# An antibody Fv against an XdhC family protein from Paenibacillus

Target sequence: MEELIHALDDCRSEHRACVVATIVDVDGSAYRREGARCLIHTDGEVTGILSGGCIEEDLREHAQEVLRTLEPRKLLYDFRIGEDEVWGIGLGCNGAITVWLEPFDPVRAPDAADRICLLYTS

Starting heavy and light chains, each numbered sequentially: VH: EVQLVESGGGLVQPGGSLRLSCAASGFTLNDYMSTWVRQAPGKGLEWVSYIWDEFGSTYYADSVKGRFTISRDNSKNTLYLQMNSLRAEDTAVYYCAREGLRRSPHGLDVWGQGTLVTVSS VL: DIQMTQSPSSLSASVGDRVTITCQASQDIDIFLNWYQQKPGKAPKLLIYDASKLQTGVPSRFSGSGSGTDFTFTISSLQPEDIATYYCQQDSYAPYTFGQGTKVEIK

A model of the two together, with the target as the first chain:
């Protein structure tokens, strides 16, 4: 029913892979909260917003590994540290987020494609 | 009173099939990642499979891929593990467990009591 | 797959002793390591998650530390009810992998 579900359905119908990134934990302040998601496409385009910019590019590199392995990954982004490394991310203030990366590949792992039909028709 | 209860274990011959069930109470399965973990007699813990509730994505250990199928019936709040082409090395106690992905804790915080599967001639 | 190596495989200690168990991951898993207690005939029980966070209802004598590849689990004062096998488990990468376990006994 949202932009994300529409984008996943497009991937399924076009037999294209992507990675779903979900915030699964927030410690302190963050731009988005637990449950927020984005899609990272094979061409590097991102559907949705997690952090207002900077973390999504870093997620893209990790997403390529997830697509190669088809194995989910949990990542920690700690915005409380580094006077310079998390500067753009620090707009969410003094927090840390844990992000779950999950592959969606309708060719190599078709089980996920069936679930979009269920979500869309509910 | 959060609880998971497995059932469906038993004795089966090699090459046979068995379906395990895991009934959840006190919480909604679809709000969590659901996992099967097994333990061969006298051995350690081995992850078998999980299903992620957001998109229903499923993942399997290499040792069971192609033979086992995890599924979930949200109307019955029940997790299943369909086990086909069973082998002697599949003999184990099978546990279902959950992980709270949107909230702490992030480990497997609720486990069932386990159900024994014995694959033997 | 990430290999998890626990040390020691077993130990025997007196009531009141400090017990330390280590777990090493074959690659960097950040803080994403959990510790479980399993008593004979029972399901595992989560004690520590995210390397150092104590699960609700778990006694404060249990603690965990570490990040990257090297992790430590400590019982500050061993109690008789702590007789169990303890497992580390990583959940940074699928498949989740467990250490081989550490059996703790009372002398």
């Amino acid at each position: 029913m949202e932009e994300l579900i529409h984008a996943l359905d497009d991937c399924r119908s076009e037999h294209r892979a992507c990675v779903v990134a979900t915030i699964v934990d927030v410690d302190g302040s963050a731009y988005r909260r637990e449950g927020a998601r984005c899609l990272i496409h094979t061409d590097g385009e991102v559907t949705g917003i997690l952090s207002g910019g900077c973390i999504e590019e870093d997620l893209r590199e990790h997403a390529q590994e997830v697509l190669r392995t088809l194995e989910p990954r949990k990542l920690l982004y700690d915005f409380r540290i580094g006077e310079d490394e998390v500067w753009g991310i620090g707009l969410g203030c003094n927090g840390a987020i844990t992000v779950w990366l999950e592959p969606f590949d309708p060719v190599r792992a078709p089980d996920a494609a069936d679930r979009i039909c269920l979500l869309y028709t509910s | 009173e959060v609880q998971l209860v497995e059932s469906g274990g038993g004795l089966v011959q090699p090459g046979g099939s068995l379906r395990l069930s895991c009934a959840a109470s006190g919480f909604t399965l679809n709000d969590y990642m659901s996992t099967w973990v097994r333990q061969a007699p006298g051995k350690g813990l081995e992850w078998v499979s999980y299903i992620w509730d957001e998109f229903g994505s499923t993942y399997y250990a290499d040792s069971v891929k192609g033979r086992f199928t995890i599924s979930r019936d949200n109307s019955k709040n029940t997790l299943y593990l369909q086990m086909n082409s069973l082998r002697a090395e599949d003999t184990a106690v099978y546990y279902c467990a959950r992980e709270g992905l949107r909230r702490s804790p992030h480990g497997l915080d609720v486990w069932g009591q386990g159900t024994l599967v014995t694959v033997s001639s | 797959d990430i290999q998890m190596t626990q040390s020691p495989s077993s130990l025997s200690a007196s009531v009141g002793d400090r017990v330390t168990i280590t777990c090493q991951a074959s690659q960097d898993i950040d803080i994403f390591l959990n510790w479980y207690q399993q008593k004979p005939g029972k399901a595992p029980k989560l004690l520590i998650y995210d390397a150092s966070k104590l699960q609700t209802g778990v006694p404060s004598r249990f603690s965990g530390s570490g990040s990257g590849t090297d992790f430590t689990f400590t019982i500050s004062s061993l109690q008789p009810e702590d007789i169990a096998t303890y497992y580390c488990q990583q959940d940074s990468y699928a498949p989740y992998t467990f250490g081989q376990g550490t059996k703790v006994e009372i002398k």

All structures and binding outcomes were computed by a model, and none was measured.

## CDR-H2 and CDR-L3

The first variant changed heavy Trp52 to Arg, Gly56 to Tyr and Tyr59 to Val, and light Ala94 to Leu. Predicted affinity was far lower than for the starting design. Originally, Trp52 lay against target Glu102, the Gly56 backbone hydrogen-bonded to target Arg115, and Tyr59 and Ala94 both met target Pro72. The variant could not be placed reliably, so the loss could not be traced to one replacement.

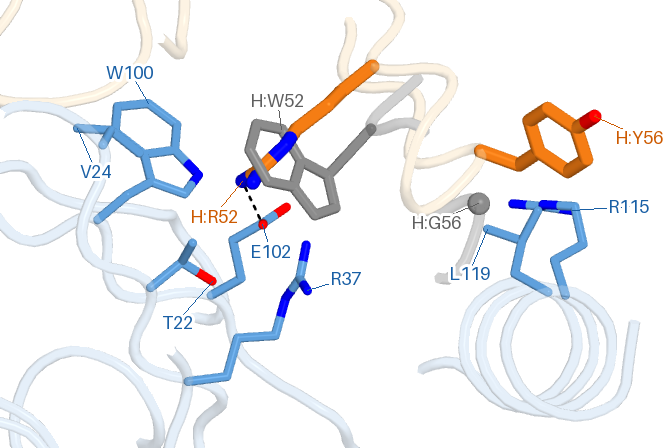
Heavy Trp52 to Arg and Gly56 to Tyr near target Glu102 and Arg115, with old side chains gray, new ones orange and target residues blue. The close-ups each come from a single predicted structure, whose polar contacts are dashed; the discussion ignores those that don't recur across predictions.

Heavy Tyr50 to Trp, Tyr59 to Arg and Arg103 to Ser, together with light Tyr96 to Asn, were predicted to impair binding. The two heavy tyrosines had covered target Pro72, Trp100 and Pro103, while the other two residues only grazed the target. Disturbing that largely nonpolar patch may have been costly, but the new contacts were uncertain.

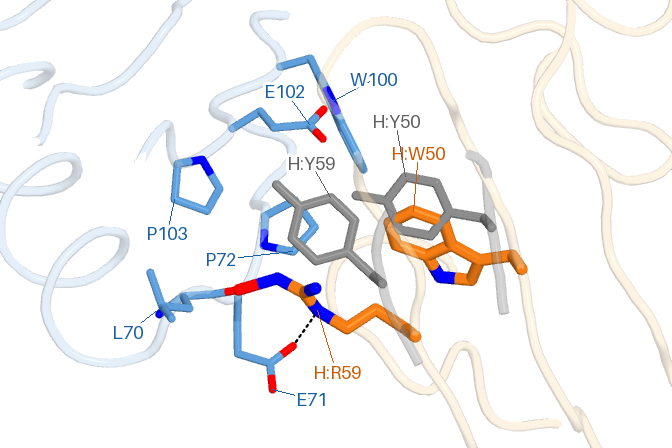
Heavy Tyr59 to Arg and Tyr50 to Trp near target Pro72, Trp100 and Pro103.

Changing heavy Phe55 to Tyr and Gly56 to Thr was expected to hurt. Phe55 had rested against target Leu8, Val20 and Arg37, where an added hydroxyl might fit poorly. Glycine also permits backbone angles that threonine resists, which could matter for its bond to target Arg115. With no dependable structure, both explanations remained tentative.

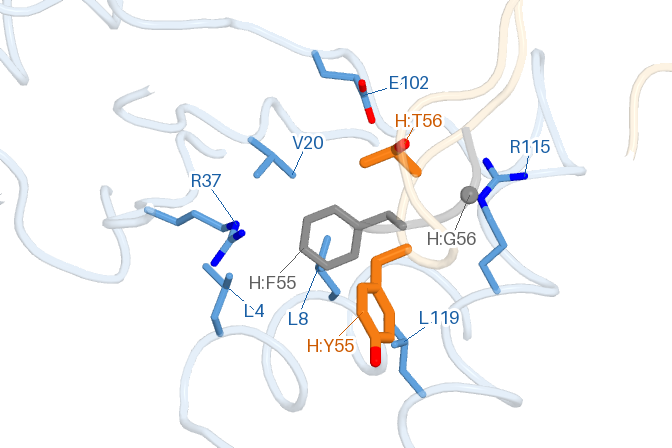
Heavy Phe55 to Tyr and Gly56 to Thr, laid onto the earlier pose near target Leu8, Val20, Arg37 and Arg115.

Heavy Tyr50 to Leu with light Ala94 to Thr gave a predicted gain and became the running best. Leu50 gave up the tyrosine's contacts with target Pro72 and Trp100. Thr94 stayed against Pro72 and hydrogen-bonded to target Glu71, though alanine's backbone bond to Pro72 disappeared. Elsewhere, heavy Tyr59, heavy Lys65 and light Ser92 gained polar links to target Glu102, Glu71 and Arg73, respectively, which may have outweighed the losses.

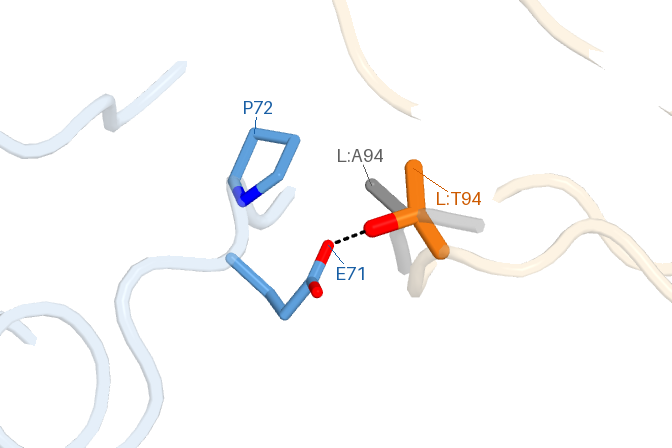
Light Ala94 to Thr beside target Glu71 and Pro72.

## The target's strands and the surrounding CDRs

Heavy Leu101 to Ile, paired with light Asp91 to Trp, scored below the running best in predicted binding. Isoleucine kept the contact with target Val24 but lost Trp100. Asp91 had formed a salt bridge with target Lys74, which the bulky, uncharged tryptophan merely brushed. Either change could have contributed.

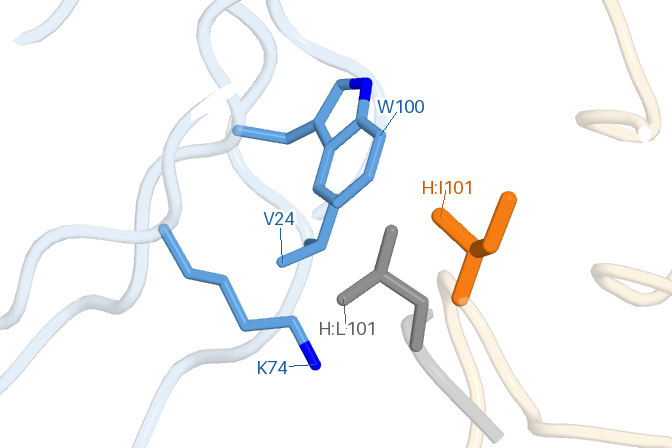
Heavy Leu101 to Ile near target Val24, Lys74 and Trp100.

The next variant combined heavy Glu54 to Asp, Tyr59 to Leu and Arg102 to Lys with light Phe32 to Ser. The predicted loss was large, and no reliable complex emerged. Phe32 had spanned target Lys74, Leu75, Leu76 and Thr98, a surface too broad for serine to cover. Leucine could not reproduce the hydrogen bond from Tyr59 to target Glu102, and the shorter Asp54 might have missed the salt bridge to target Arg37.

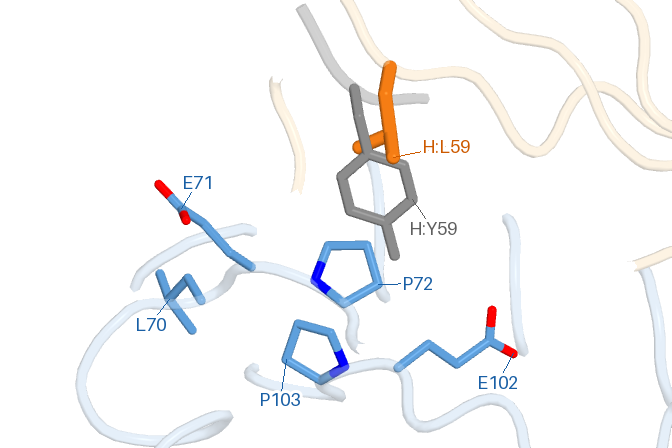
Heavy Tyr59 to Leu near target Pro72 and Glu102.

When heavy Tyr59 to Leu was paired with light Asp30 to Leu, predicted affinity again fell far below the running best. Asp30 had made a salt bridge with target Arg73, so both replacements removed a polar group that had a partner. The pose was unresolved, but the repeated loss cast suspicion on replacing Tyr59.

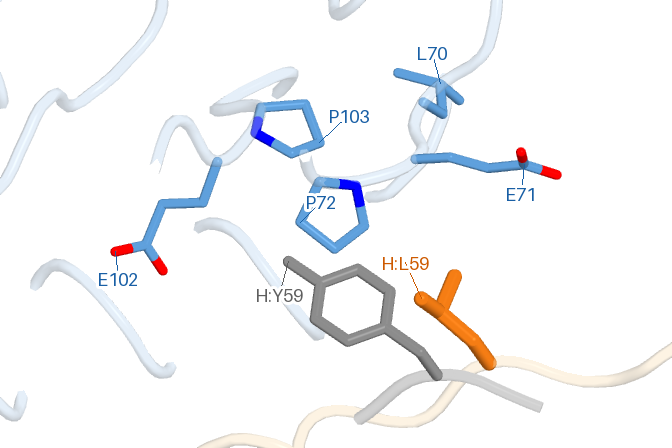
Heavy Tyr59 to Leu beside target Glu71, Pro72 and Glu102.

Returning heavy Leu50 to Tyr while changing heavy Asp53 to Gly was expected to hurt greatly. Neither old residue had touched the target consistently, and the variant had no trustworthy placement, so contacts offered no explanation. Glycine might have loosened CDR-H2.

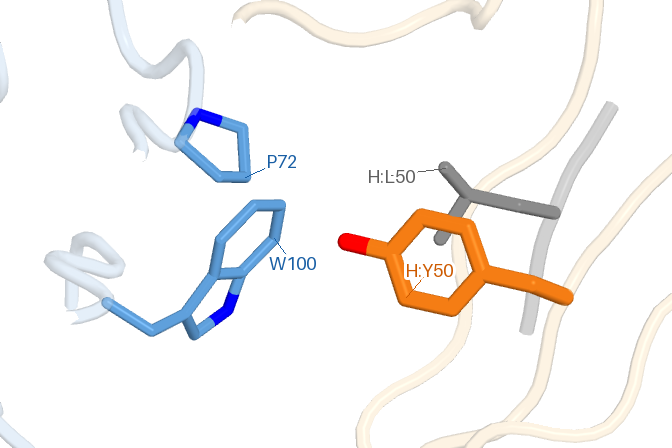
Heavy Leu50 to Tyr near target Pro72 and Trp100.

Heavy Thr58 to Ile and Arg102 to Lys were predicted to improve binding, and both entered the running best. Threonine had only skimmed target Arg115, whereas isoleucine settled against it, plausibly because an arginine's hydrocarbon stem suits a nonpolar neighbor. Lys102, like the arginine it replaced, lay on target Val24 near the similarly charged Arg37. The clearer contact change was at position 58, though neither replacement was tested alone.

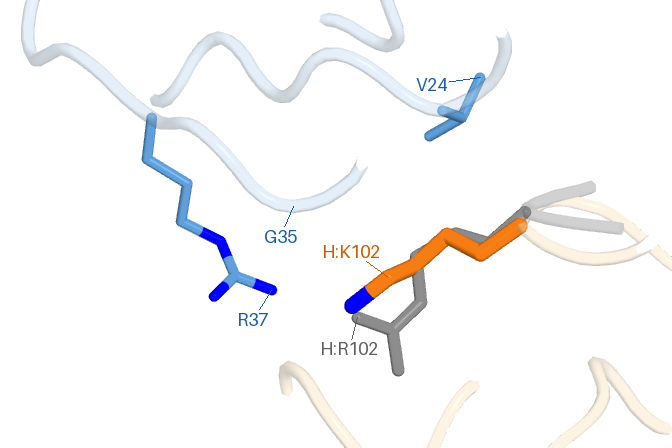
Heavy Arg102 to Lys near target Val24 and Arg37.

With heavy Asp53 to Glu and Leu101 to Ile, predicted affinity was about unchanged, and the running best stood. Either acid barely reached target Leu119. Ile101 lost target Trp100 and most of its contact with Val24, suggesting that leucine's packing there contributed little.

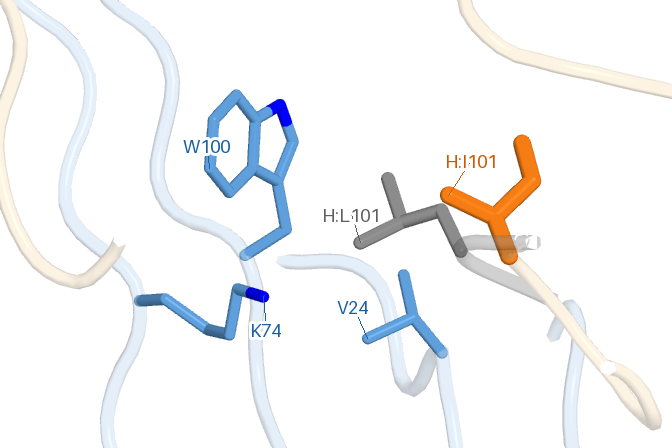
Heavy Leu101 to Ile beside target Val24 and Trp100.

Heavy Trp52 to Phe plus light Asp30 to Ser made no appreciable predicted difference, and neither was kept. The smaller ring retained target Glu102 but lost Trp100. Asp30, which by then hydrogen-bonded to the backbone of target Leu76, gave way to a serine that hardly touched that residue. Heavy Lys102 also left target Val24. These contacts appeared dispensable in this setting.

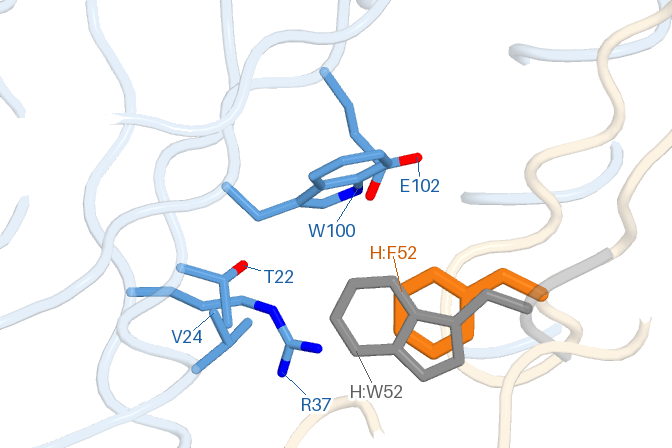
Heavy Trp52 to Phe near target Trp100 and Glu102.

## Around target Trp100, Pro72 and Leu76

Heavy Leu101 to Pro and light Thr94 to Val scored above the running best in predicted binding and were carried forward. Both removed interactions: Pro101 no longer met target Val24 or Trp100, and Val94 kept target Pro72 but could not hydrogen-bond to Glu71. Meanwhile, heavy Phe55 moved from target Val20, Ile116 and Tyr120 onto Thr22, Val24 and Trp100. Proline may have reshaped CDR-H3 and made room for that shift.

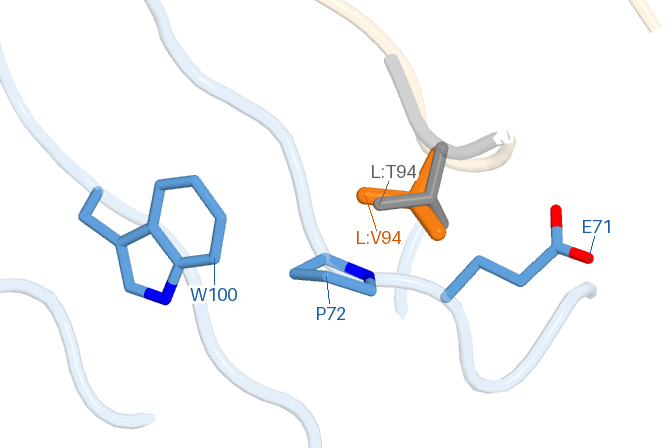
Light Thr94 to Val near target Glu71, Pro72 and Trp100.

Replacing heavy Phe55 with Met and light Pro95 with Arg left predicted affinity about level, so the running best was retained. Methionine held target Thr22 and Trp100 but released Val24 and Glu102. Arg95 formed a salt bridge with target Glu71, which proline had scarcely approached, while the bridge from heavy Glu54 to target Arg37 disappeared. Gains and losses may have cancelled.

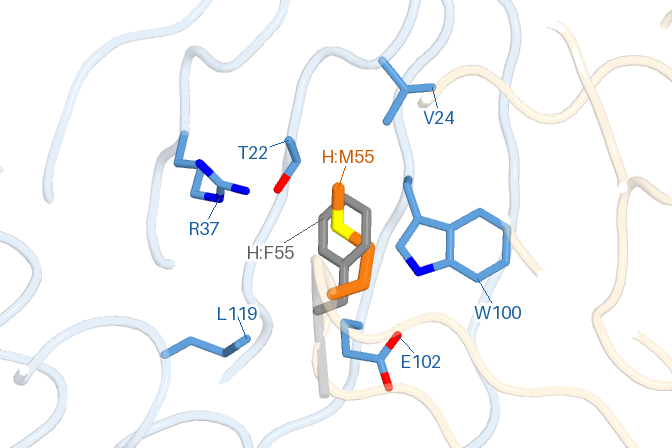
Heavy Phe55 to Met near target Thr22, Val24, Trp100 and Glu102.

Light Ile31 to Phe and Lys53 to Asn brought a large predicted loss. Position 31 touched target Leu76 before and after, and position 53 had no lasting contact, so the local picture explained little. Farther away, heavy Trp52 and Phe55 both left target Trp100, and heavy Glu54 lost its bridge to Arg37. The larger ring may have shifted the whole Fv, a cost apparently not offset by a new bridge from heavy Glu99 to target Lys74.

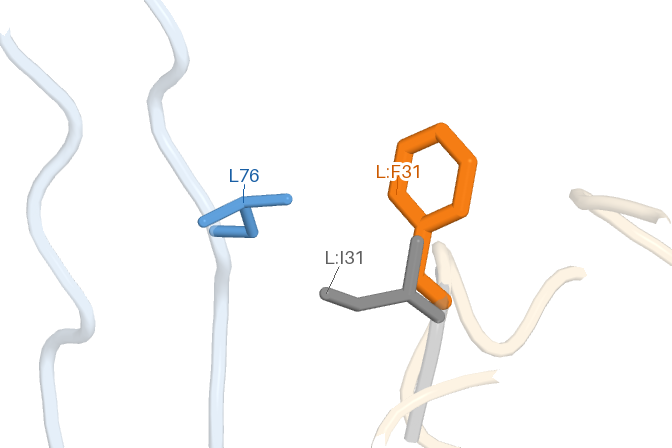
Light Ile31 to Phe beside target Leu76.

Heavy Phe55 to Leu and Gly100 to Asn, with light Asp30 to Asn and Val94 to Thr, were predicted to impair binding severely. Leu55 met target Arg37 instead of the patch around Thr22 and Trp100. Asn30 lost the bond to the target Leu76 backbone, while Thr94 regained the bond to Glu71. Asn100 made no stable contact, but heavy Ser104 and Pro105 both left target Val24, hinting that CDR-H3 had been distorted.

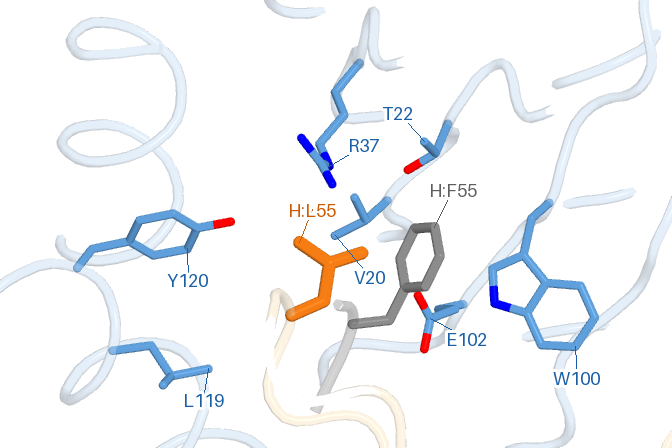
Heavy Phe55 to Leu near target Thr22, Arg37 and Trp100.

Another variant joined heavy Leu50 to Tyr and Phe55 to Leu with light Val94 to Thr and Tyr96 to Glu. Predicted affinity was higher, making it the running best. Tyr50 restored a contact with target Trp100, Leu55 stayed on Thr22 and Trp100, and heavy Trp52 gained target Val24. Thr94 rested on target Pro72, and position 96 stayed clear of the target. Better enclosure of Trp100 may have helped. Tyr50, Leu55 and Thr94 had each appeared in a large predicted loss, so their effects probably depended on the accompanying replacements.

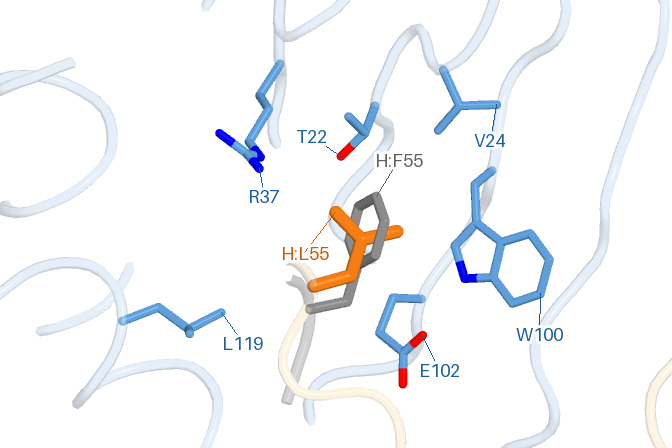
Heavy Phe55 to Leu beside target Thr22, Val24 and Trp100.

## Target Arg37 and Lys74

Heavy Glu54 to Gln with light Asp91 to Gly was expected neither to help nor to hurt, and was not adopted. Position 54 remained only loosely in touch with target Arg37 and Leu119. Gly91 gave up the salt bridge to target Lys74 at little apparent cost, suggesting that the earlier loss involving Trp91 reflected bulk more than missing charge.

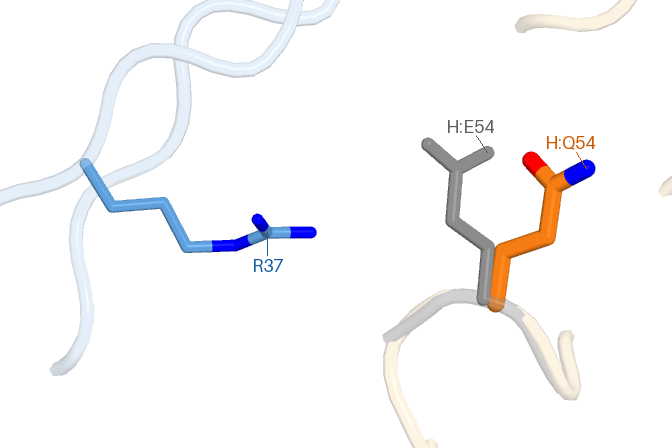
Heavy Glu54 to Gln near target Arg37.

## The complete interface

The best design overall was the variant that introduced light Glu96. Its predicted affinity was far higher than at the start, and its interface was modelled with confidence. The net replacements were heavy Phe55 to Leu, Thr58 to Ile, Leu101 to Pro and Arg102 to Lys, and light Ala94 to Thr and Tyr96 to Glu.

Final heavy and light chains: VH: EVQLVESGGGLVQPGGSLRLSCAASGFTLNDYMSTWVRQAPGKGLEWVSYIWDELGSIYYADSVKGRFTISRDNSKNTLYLQMNSLRAEDTAVYYCAREGPKRSPHGLDVWGQGTLVTVSS VL: DIQMTQSPSSLSASVGDRVTITCQASQDIDIFLNWYQQKPGKAPKLLIYDASKLQTGVPSRFSGSGSGTDFTFTISSLQPEDIATYYCQQDSYTPETFGQGTKVEIK

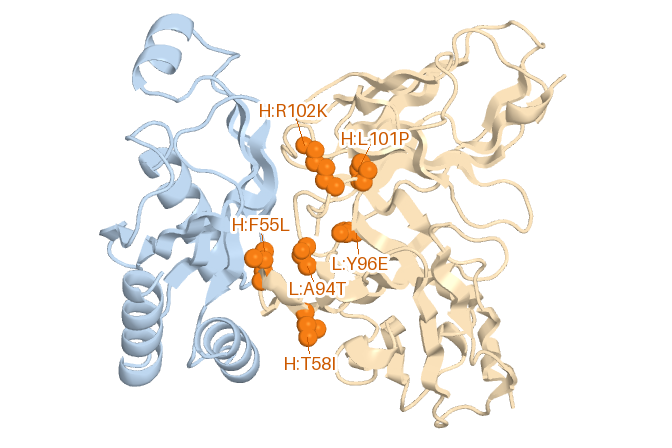
The final complex, with the target pale blue, the binder pale orange and side chains that differ from the start as orange spheres.

The predictions favored aromatic and aliphatic side chains around target Trp100, Thr22 and Val24, supplied by heavy Met33, Tyr50, Trp52, Leu55 and Pro105. Beside these, heavy Tyr59 offered a ring to target Pro72 and, with heavy Ser57, a hydroxyl to Glu102. Target Arg115 was met by the backbone of heavy Gly56 and by nonpolar Ile58, while heavy Lys102 paired with target Asp25.

On the light chain, the favored arrangement placed Ile31 and aromatic Phe32 against the target strand around Leu76. Ser92 and Tyr93 supplied hydrogen bonds to target Arg73, with Ser92 also binding the Lys74 backbone, and a small branched residue at light 94 covered Pro72. Salt bridges to target Arg37 and Lys74 appeared optional.

The predictions argued against replacing heavy Gly56, Tyr59 or Gly100, shrinking light Phe32, or adding bulk at light 31 or 91. Each of these changes was made alongside others, so the cautions remained inferences.